Student: The target is a bacterial YlbF family regulator, with this sequence: MWSVDYIGETIQDCPMTMIIGETTFNDADYKTKVKELCQTILDDPTLKEVFDGIDKFMEDDEAKELFSKMQSTGESLQMKQQSGLELTAGEIEEYNKARDKMMENQVATAFVAAQNSIQKVHETIGKAVSMVFENGRVPTDEEFESHCCGSGGCGSCS

My starting minibinder is: NKKERKKRKKRKLLLQYIFLRSELRRAQEIFEELIEAEEDPEVREEIEEIKQRTRQIMQALQRYVMEEMFAIQ

A model of the two together, with the target as the first chain:
């Protein structure tokens, strides 16, 4: 009751969601931890390497062409698999050749590594939070590692 | 200044794509789990259609990013 009076607004101005009420977490506690997490990421020297790898790739036409070739051949294979068609040895070889050539280029491989690093952090955090709501407990170290390395988004966990 | 702003905008778009791609891949995993658990063939087929359409969205997004982010001007 006092919360409406304290806001100084009339009840008529409240949206339906305000009338129903809210179940709220203690914002100060978890937001403090989120800020600490963000600061940890920001302070990691890897962040500069990640952005430099992206920027360098965007200025390198050869690396772009090699990456584009690998992606287009891979997409063609994916589309055939989704249609239930068998992949020919020639199509698989073309993809592998494009992938191998891209991996010989240092700018292209640094770009892939940068993408993977960003993806890993994002997925690790999101999956850990999701598991709290799904399971009602903090993920174990084993569960945490499985989500990081076991998914396709973490393909270069070495 | 104009060159630097364009570069920052492209980097932001790439980051947004990476995050969205991760979420769509996670959705694909969830669809696979739901299909595996579902016993009603009609419901399974509906989830399969949603999964397929989501894959098509991911492919369209990838093509867009290749054209906008990686194309040489």
């Amino acid at each position: 009751m006092w919360s409406v009076d304290y806001i100084g607004e009339t009840i008529q101005d409240c949206p339906m969601t305000m009338i129903i009420g809210e179940t709220t977490f203690n914002d100060a506690d978890y937001k403090t931890k989120v800020k600490e997490l963000c600061q940890t990421i920001l302070d990691d020297p890897t962040l500069k390497e990640v952005f430099d790898g992206i920027d360098k790739f965007m200025e390198d036409d050869e690396a772009k062409e090699l990456f584009s070739k690998m992606q287009s051949t891979g997409e063609s294979l994916q589309m055939k698999q989704q249609s239930g068609l068998e992949l020919t040895a020639g199509e698989i070889e073309e993809y592998n050749k494009a992938r191998d050539k891209m991996m010989e280029n240092q700018v292209a491989t640094a770009f892939v590594a940068a993408q993977n690093s960003i993806q890993k952090v994002h997925e690790t955090i999101g999956k850990a939070v999701s598991m709290v709501f799904e399971n009602g407990r903090v993920p174990t170290d084993e569960e945490f590692e499985s989500h990081c390395c076991g998914s396709g988004g973490c393909g270069s966990c070495s | 200044n104009k060159k630097e702003r364009k570069k920052r905008k492209k980097r932001k778009l790439l980051l947004q794509y990476i995050f969205l791609r991760s979420e769509l891949r996670r959705a694909q995993e969830i669809f696979e789990e739901l299909i595996e658990a579902e016993e009603d063939p009609e419901v399974r087929e509906e989830i399969e259609e949603i999964k397929q359409r989501t894959r098509q969205i991911m492919q369209a997004l990838q093509r867009y990013v290749m054209e906008e982010m990686f194309a040489i001007q």

Every structure and every change in binding discussed here is predicted rather than measured.

Would ordering I72V be expected to give me a better binder than I have now?

Tutor: No, an equivalent one is predicted. I72, in a binder loop, only grazes target K64. The smaller valine settles against that lysine, but the contact brings no clear benefit, so the starting design remains the current lead.

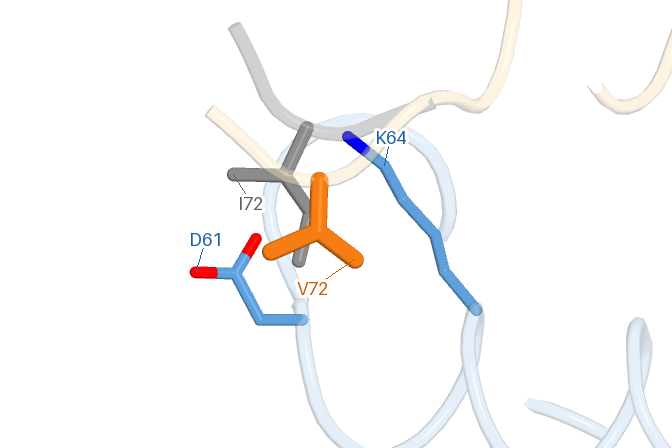
I72V beside target D61 and K64, with the old side chain gray, the new one orange and the target's residues blue. The close-ups each come from a single predicted structure, whose polar contacts are dashed; only those that persist from model to model count as bonds in the text.

Student: How should K10M+I18Q rank against the current lead in predicted binding?

Tutor: Below it. In the binder's first helix, M10 makes fuller contact with target M58 than lysine does. I18, however, lies against target Q115, I118 and Q119, and glutamine gives up the Q119 contact. A polar amide beside the hydrophobic I118 may be the cost, though the two edits aren't separated.

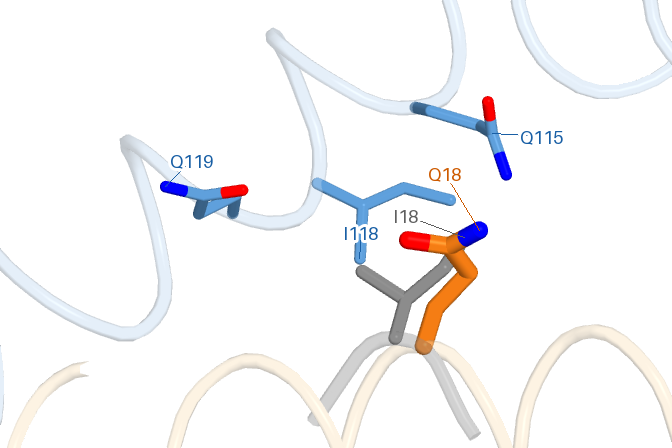
I18Q with target Q115, I118 and Q119.

Student: Would swapping the current lead for R21H improve our hit?

Tutor: No, it's predicted to be a lateral change. Binder R21 hydrogen-bonds to target Q115 and Q119, and histidine keeps only the Q119 bond. Binder R25 gains a salt bridge to target E123, which may compensate. We keep arginine.

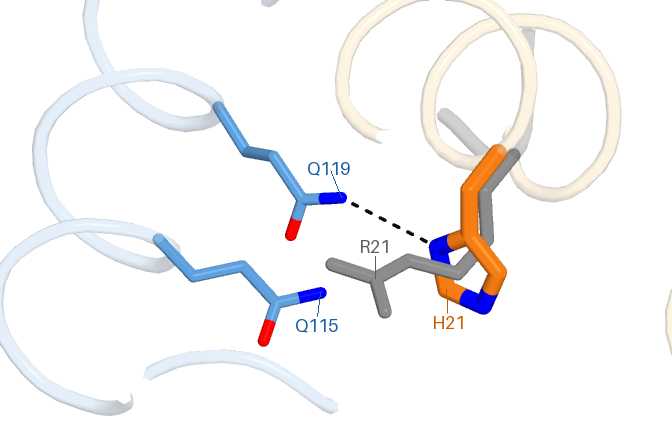
R21H with target Q115 and Q119.

Student: Does Q52L+R55L weaken or strengthen the modelled grip?

Tutor: It strengthens it. In the binder's second helix, Q52 hardly reaches target Q82, while R55 rests against it. Both leucines contact Q82, and L52 also meets target S83. Even a polar residue like glutamine has methylene groups that leucine can cover, which may explain the gain. The pose also shifts, bringing binder Y17 to target F67 and Q71. Neither edit can take sole credit, and both enter the current lead.

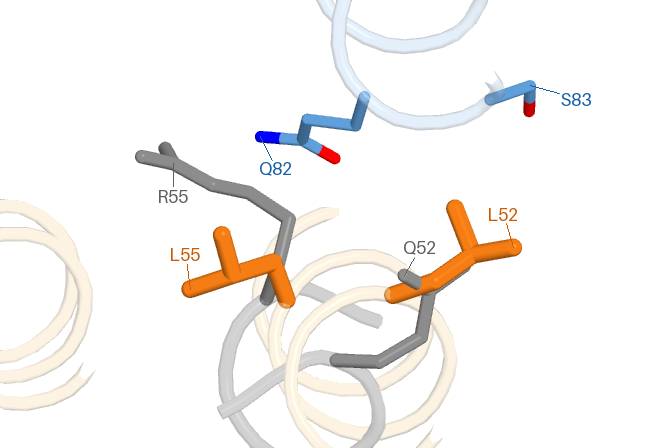
Q52L+R55L with target Q82 and S83.

Student: Predict the direction in which S22A+A60D shifts affinity.

Tutor: Neither direction; affinity is predicted to stay about the same. Alanine removes binder S22's hydrogen bonds to target Q119 and E123. Binder A60 only skims target E75, and aspartate there finds no lasting partner. The serine's bonds look dispensable, unless new contacts with target M79 and Q82 offset their loss. Neither edit is kept.

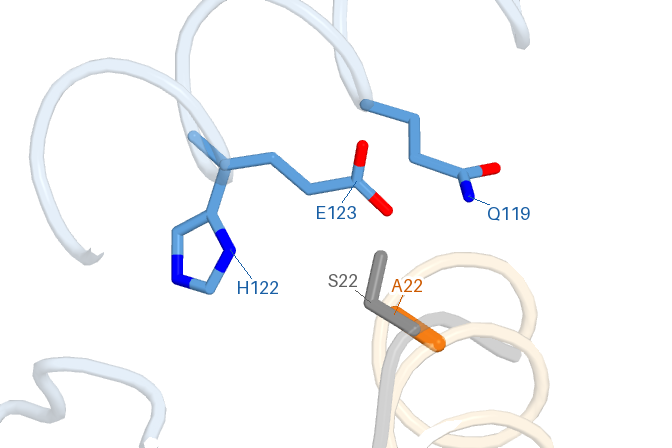
S22A with target Q119, H122 and E123.

Student: If R21Q were adopted, would it be worth keeping for binding?

Tutor: Not especially; predicted binding barely changes. In the current lead, R21 hydrogen-bonds to target Q115, N116 and Q119, and glutamine retains the bonds to Q115 and Q119. Together with the histidine result, this suggests that position 21 doesn't need a positive charge. R21 stays.

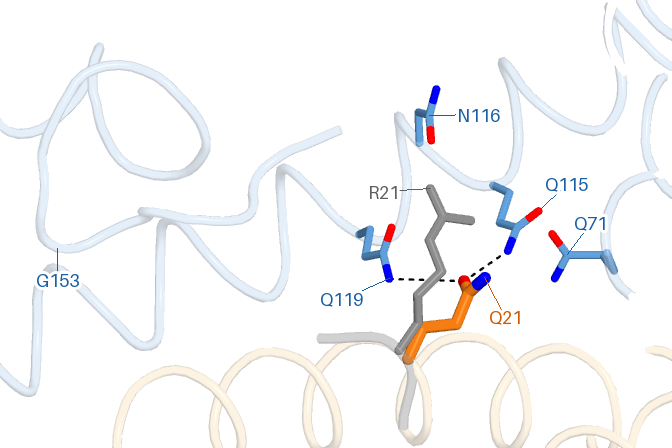
R21Q with target residues including Q71, Q115, N116 and Q119.

Student: Would ordering R63N+M66E get me a better binder?

Tutor: No, the prediction is a worse one. On the second helix, the shorter, neutral N63 loses R63's salt bridge to target E75. M66 lies against target F67 and Q71, whereas glutamate contacts target S68 and hydrogen-bonds to it. That bond seems poor payment for an ion pair and a contact with an aromatic ring, though either edit could dominate.

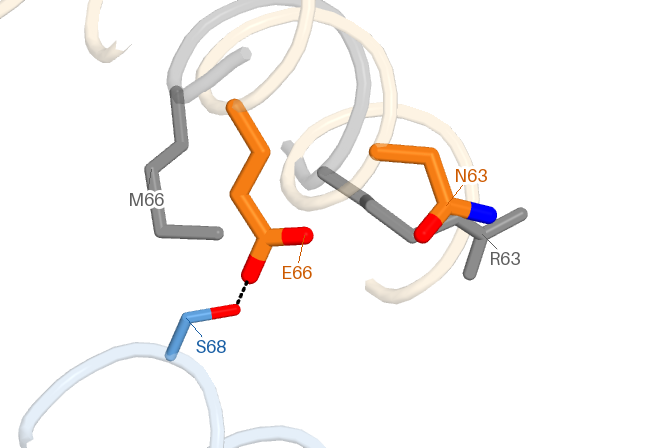
R63N+M66E near target S68, with the old binder laid onto the new pose.

Student: Where should Y17F+M69F rank against the current lead?

Tutor: Above it, by the predictions. Without tyrosine's hydroxyl, binder F17 loses a hydrogen bond to target Q71 but stays against target F67. Near the binder's C-terminus, M69 touches only target M58, while F69 spreads across F57, M58 and K64. Broader coverage of this largely hydrophobic patch is a plausible reason, though neither edit is tried alone. Both are carried forward.

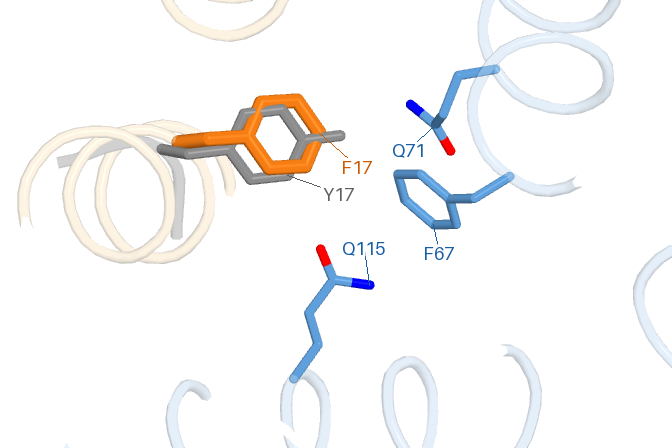
Y17F with target F67, Q71 and Q115.

Student: Would swapping the current lead for the F19L variant improve our hit?

Tutor: Yes, an improvement is predicted. Binder F19 touches target I118 and H122, and leucine keeps only H122, so the local contacts don't explain it. On the other helix, binder K51 now meets target Q82, and binder L55 reaches target Q78 and M79. Perhaps the smaller side chain lets the whole binder seat better. F19L joins the current lead.

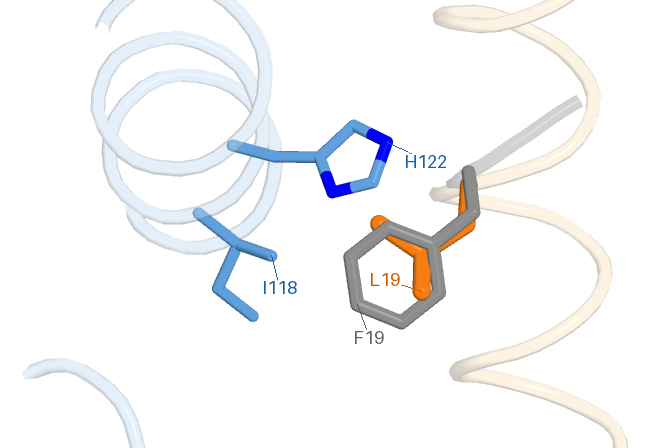
F19L with target I118 and H122.

Student: Is L24K+K51R expected to weaken or strengthen the grip?

Tutor: To weaken it. Binder residue 24 only brushes target Q78, whether it is leucine or lysine. K51 rests against target Q82, but arginine makes no persistent contact. Binder L55 also comes away from target Q78 and M79, and binder Q59 loses its hydrogen bond to Q78. This design alone can't tell us which edit is responsible.

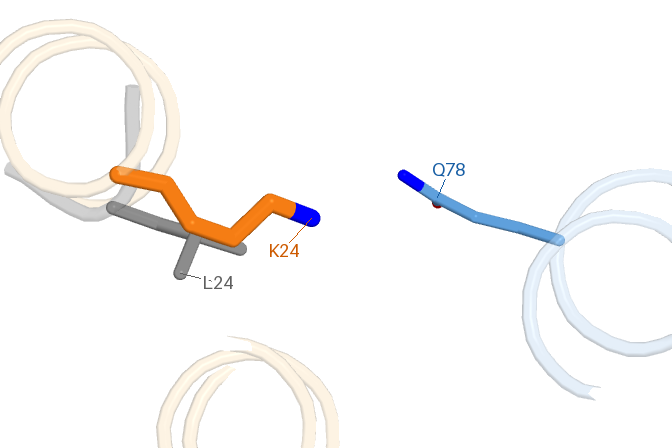
L24K beside target Q78.

Student: Which way does L52I shift predicted affinity?

Tutor: Downward. Binder L52 sits against target Q82, while isoleucine scarcely reaches it. Binder K51 loses Q82 too, and binder L55 loses target Q78. Isoleucine is just as hydrophobic but branches closer to the backbone, so shape appears to matter here.

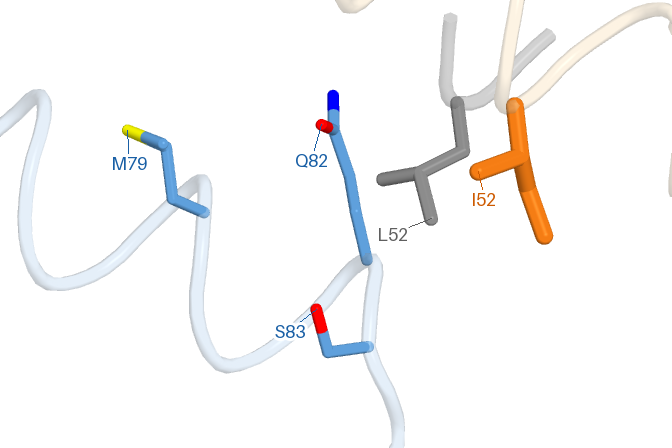
L52I with target M79, Q82 and S83.

Student: Would R26T+L52T be worth keeping?

Tutor: No, predicted binding declines. T26 escapes binder R26's closeness to the like-charged target K127, but loses the hydrogen bond to target S130. T52 trades leucine's nonpolar contact for a hydrogen bond to the backbone of target Q82, and binder L55 leaves target Q78 and M79. Threonine branches as isoleucine does, which fits a preference for leucine, although R26T may contribute.

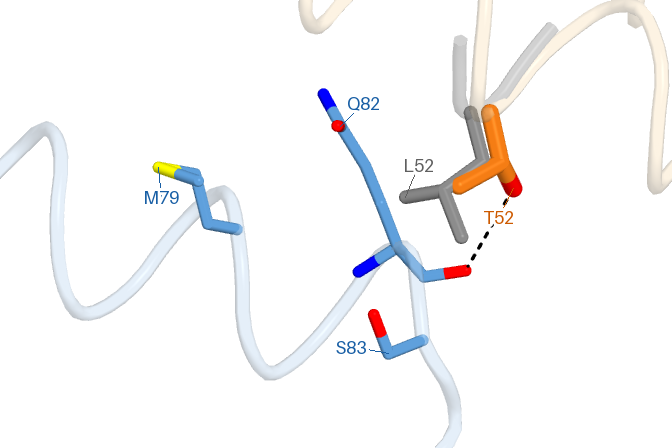
L52T with target M79, Q82 and S83.

Student: Would ordering L24K alone give me a better binder?

Tutor: No, it's predicted to be worse, so this edit hurts even without K51R. Its own faint contact with target Q78 is unchanged, yet binder K51 and L55 again lose their contacts around target Q78, M79 and Q82. L24 may support the arrangement of the binder's helices in a way that a charged residue can't.

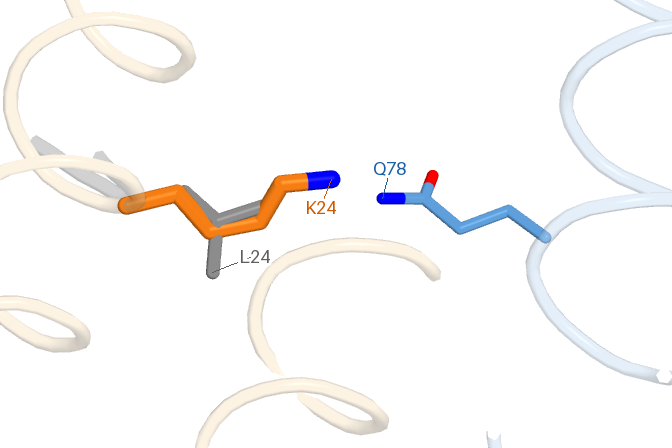
L24K beside target Q78.

Student: How should Q28D rank against the current lead?

Tutor: Far below it in predicted binding. Q28, on the binder's first helix, hydrogen-bonds to target Q82. Aspartate, shorter and negatively charged, makes no stable contact, and binder K51 and L55 lose the same contacts as with L24K. The glutamine may help hold this end of the interface together.

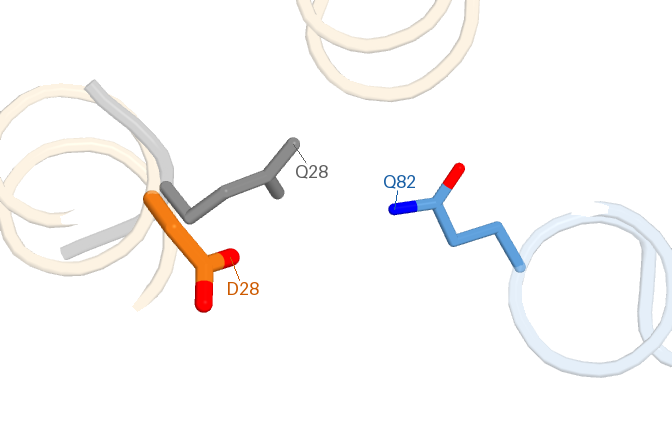
Q28D beside target Q82.

Student: Would swapping in I18S+L24G improve our hit?

Tutor: No, a large setback is predicted. Binder I18 nestles among target F111, Q115, I118 and Q119, while serine offers only a hydrogen bond to the backbone of Q115. G24 loses leucine's light touch on target Q78, and glycine tends to destabilize helices. Lost hydrophobic bulk at either position could account for the result.

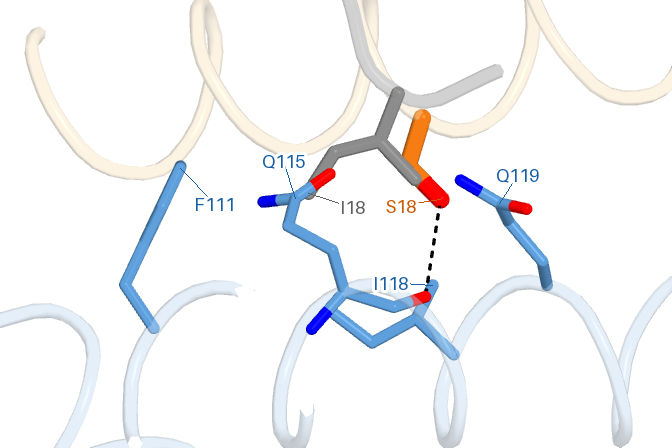
I18S with target F111, Q115, I118 and Q119.

Student: Does Q28D+I50A weaken or strengthen the grip?

Tutor: It weakens the modelled grip. D28 again lacks the hydrogen bond to target Q82, and binder K51 and L55 lose contacts as before. Binder residue 50 has no regular contact with the target as either isoleucine or alanine. The drop is milder than with Q28D alone, but the contacts don't clearly say why.

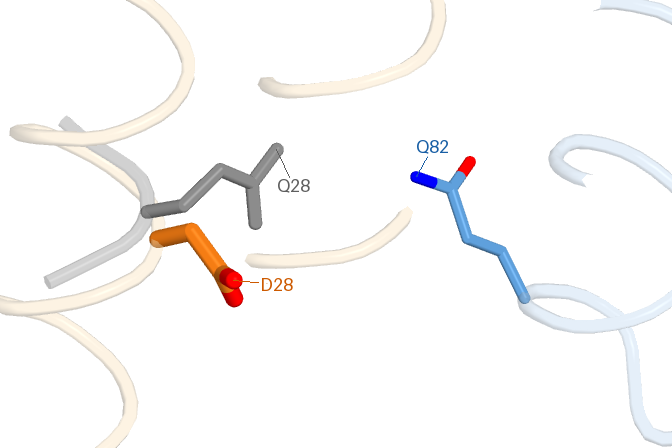
Q28D beside target Q82.

Student: Predict the direction in which Q28N shifts affinity.

Tutor: Sharply downward, according to the prediction. Asparagine keeps the neutral amide but is a methylene shorter, and it too loses the bond to target Q82. Binder R25 also loses its hydrogen bond to target Q119. Since both aspartate and asparagine fare badly, reach probably matters more than charge.

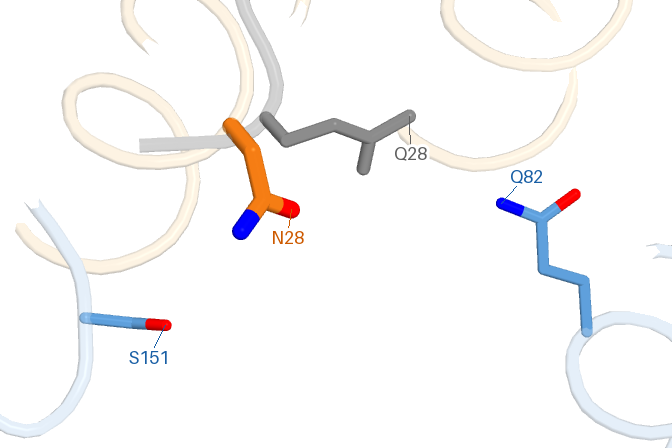
Q28N with target Q82 and S151.

Student: Which design is best overall?

Tutor: The one carrying Y17F+F19L+Q52L+R55L+M69F. It is predicted to bind far better than the starting design, and its interface is modelled with confidence.

Its sequence is: NKKERKKRKKRKLLLQFILLRSELRRAQEIFEELIEAEEDPEVREEIEEIKLRTLQIMQALQRYVMEEFFAIQ

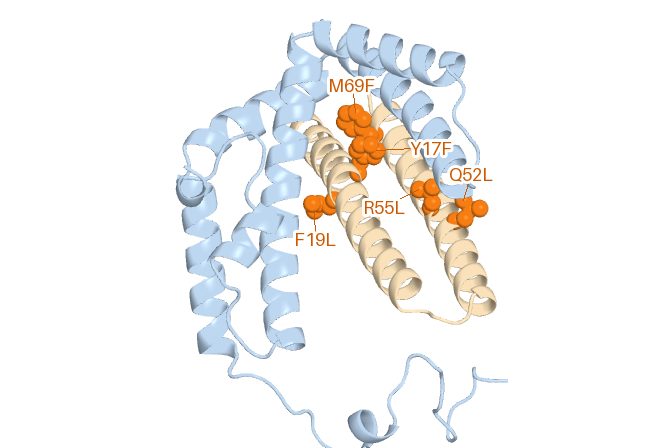
The whole final complex, with the target pale blue, the binder pale orange and the side chains that differ from the start as orange spheres.

Student: What does this target want from a binder?

Tutor: The predictions favor hydrophobic side chains of the right shape along both helices. Binder L14, F17, I18 and F69 cover the surface formed by target F57, M58, F67, F111 and I118, although the evidence for 17, 18 and 69 comes from paired edits and L14 is never varied. At binder position 19, beside target H122, leucine is preferred to phenylalanine.

The region around target Q78, M79 and Q82 looks especially sensitive. There the predictions favor leucines at binder positions 52 and 55, a glutamine at 28 long enough to bond to Q82, and leucine at 24 despite its slight contact. They also favor keeping binder R63, paired with target E75, together with M66. Binder positions 21, 22, 60 and 72 tolerate the edits tried.

For predicted binding, avoid shortening residue 28, putting lysine at 24 or placing isoleucine at 52. Threonine at 52 and polar residues at 18 are also suspect, and a new hydrogen bond should not be assumed to repay lost nonpolar contact.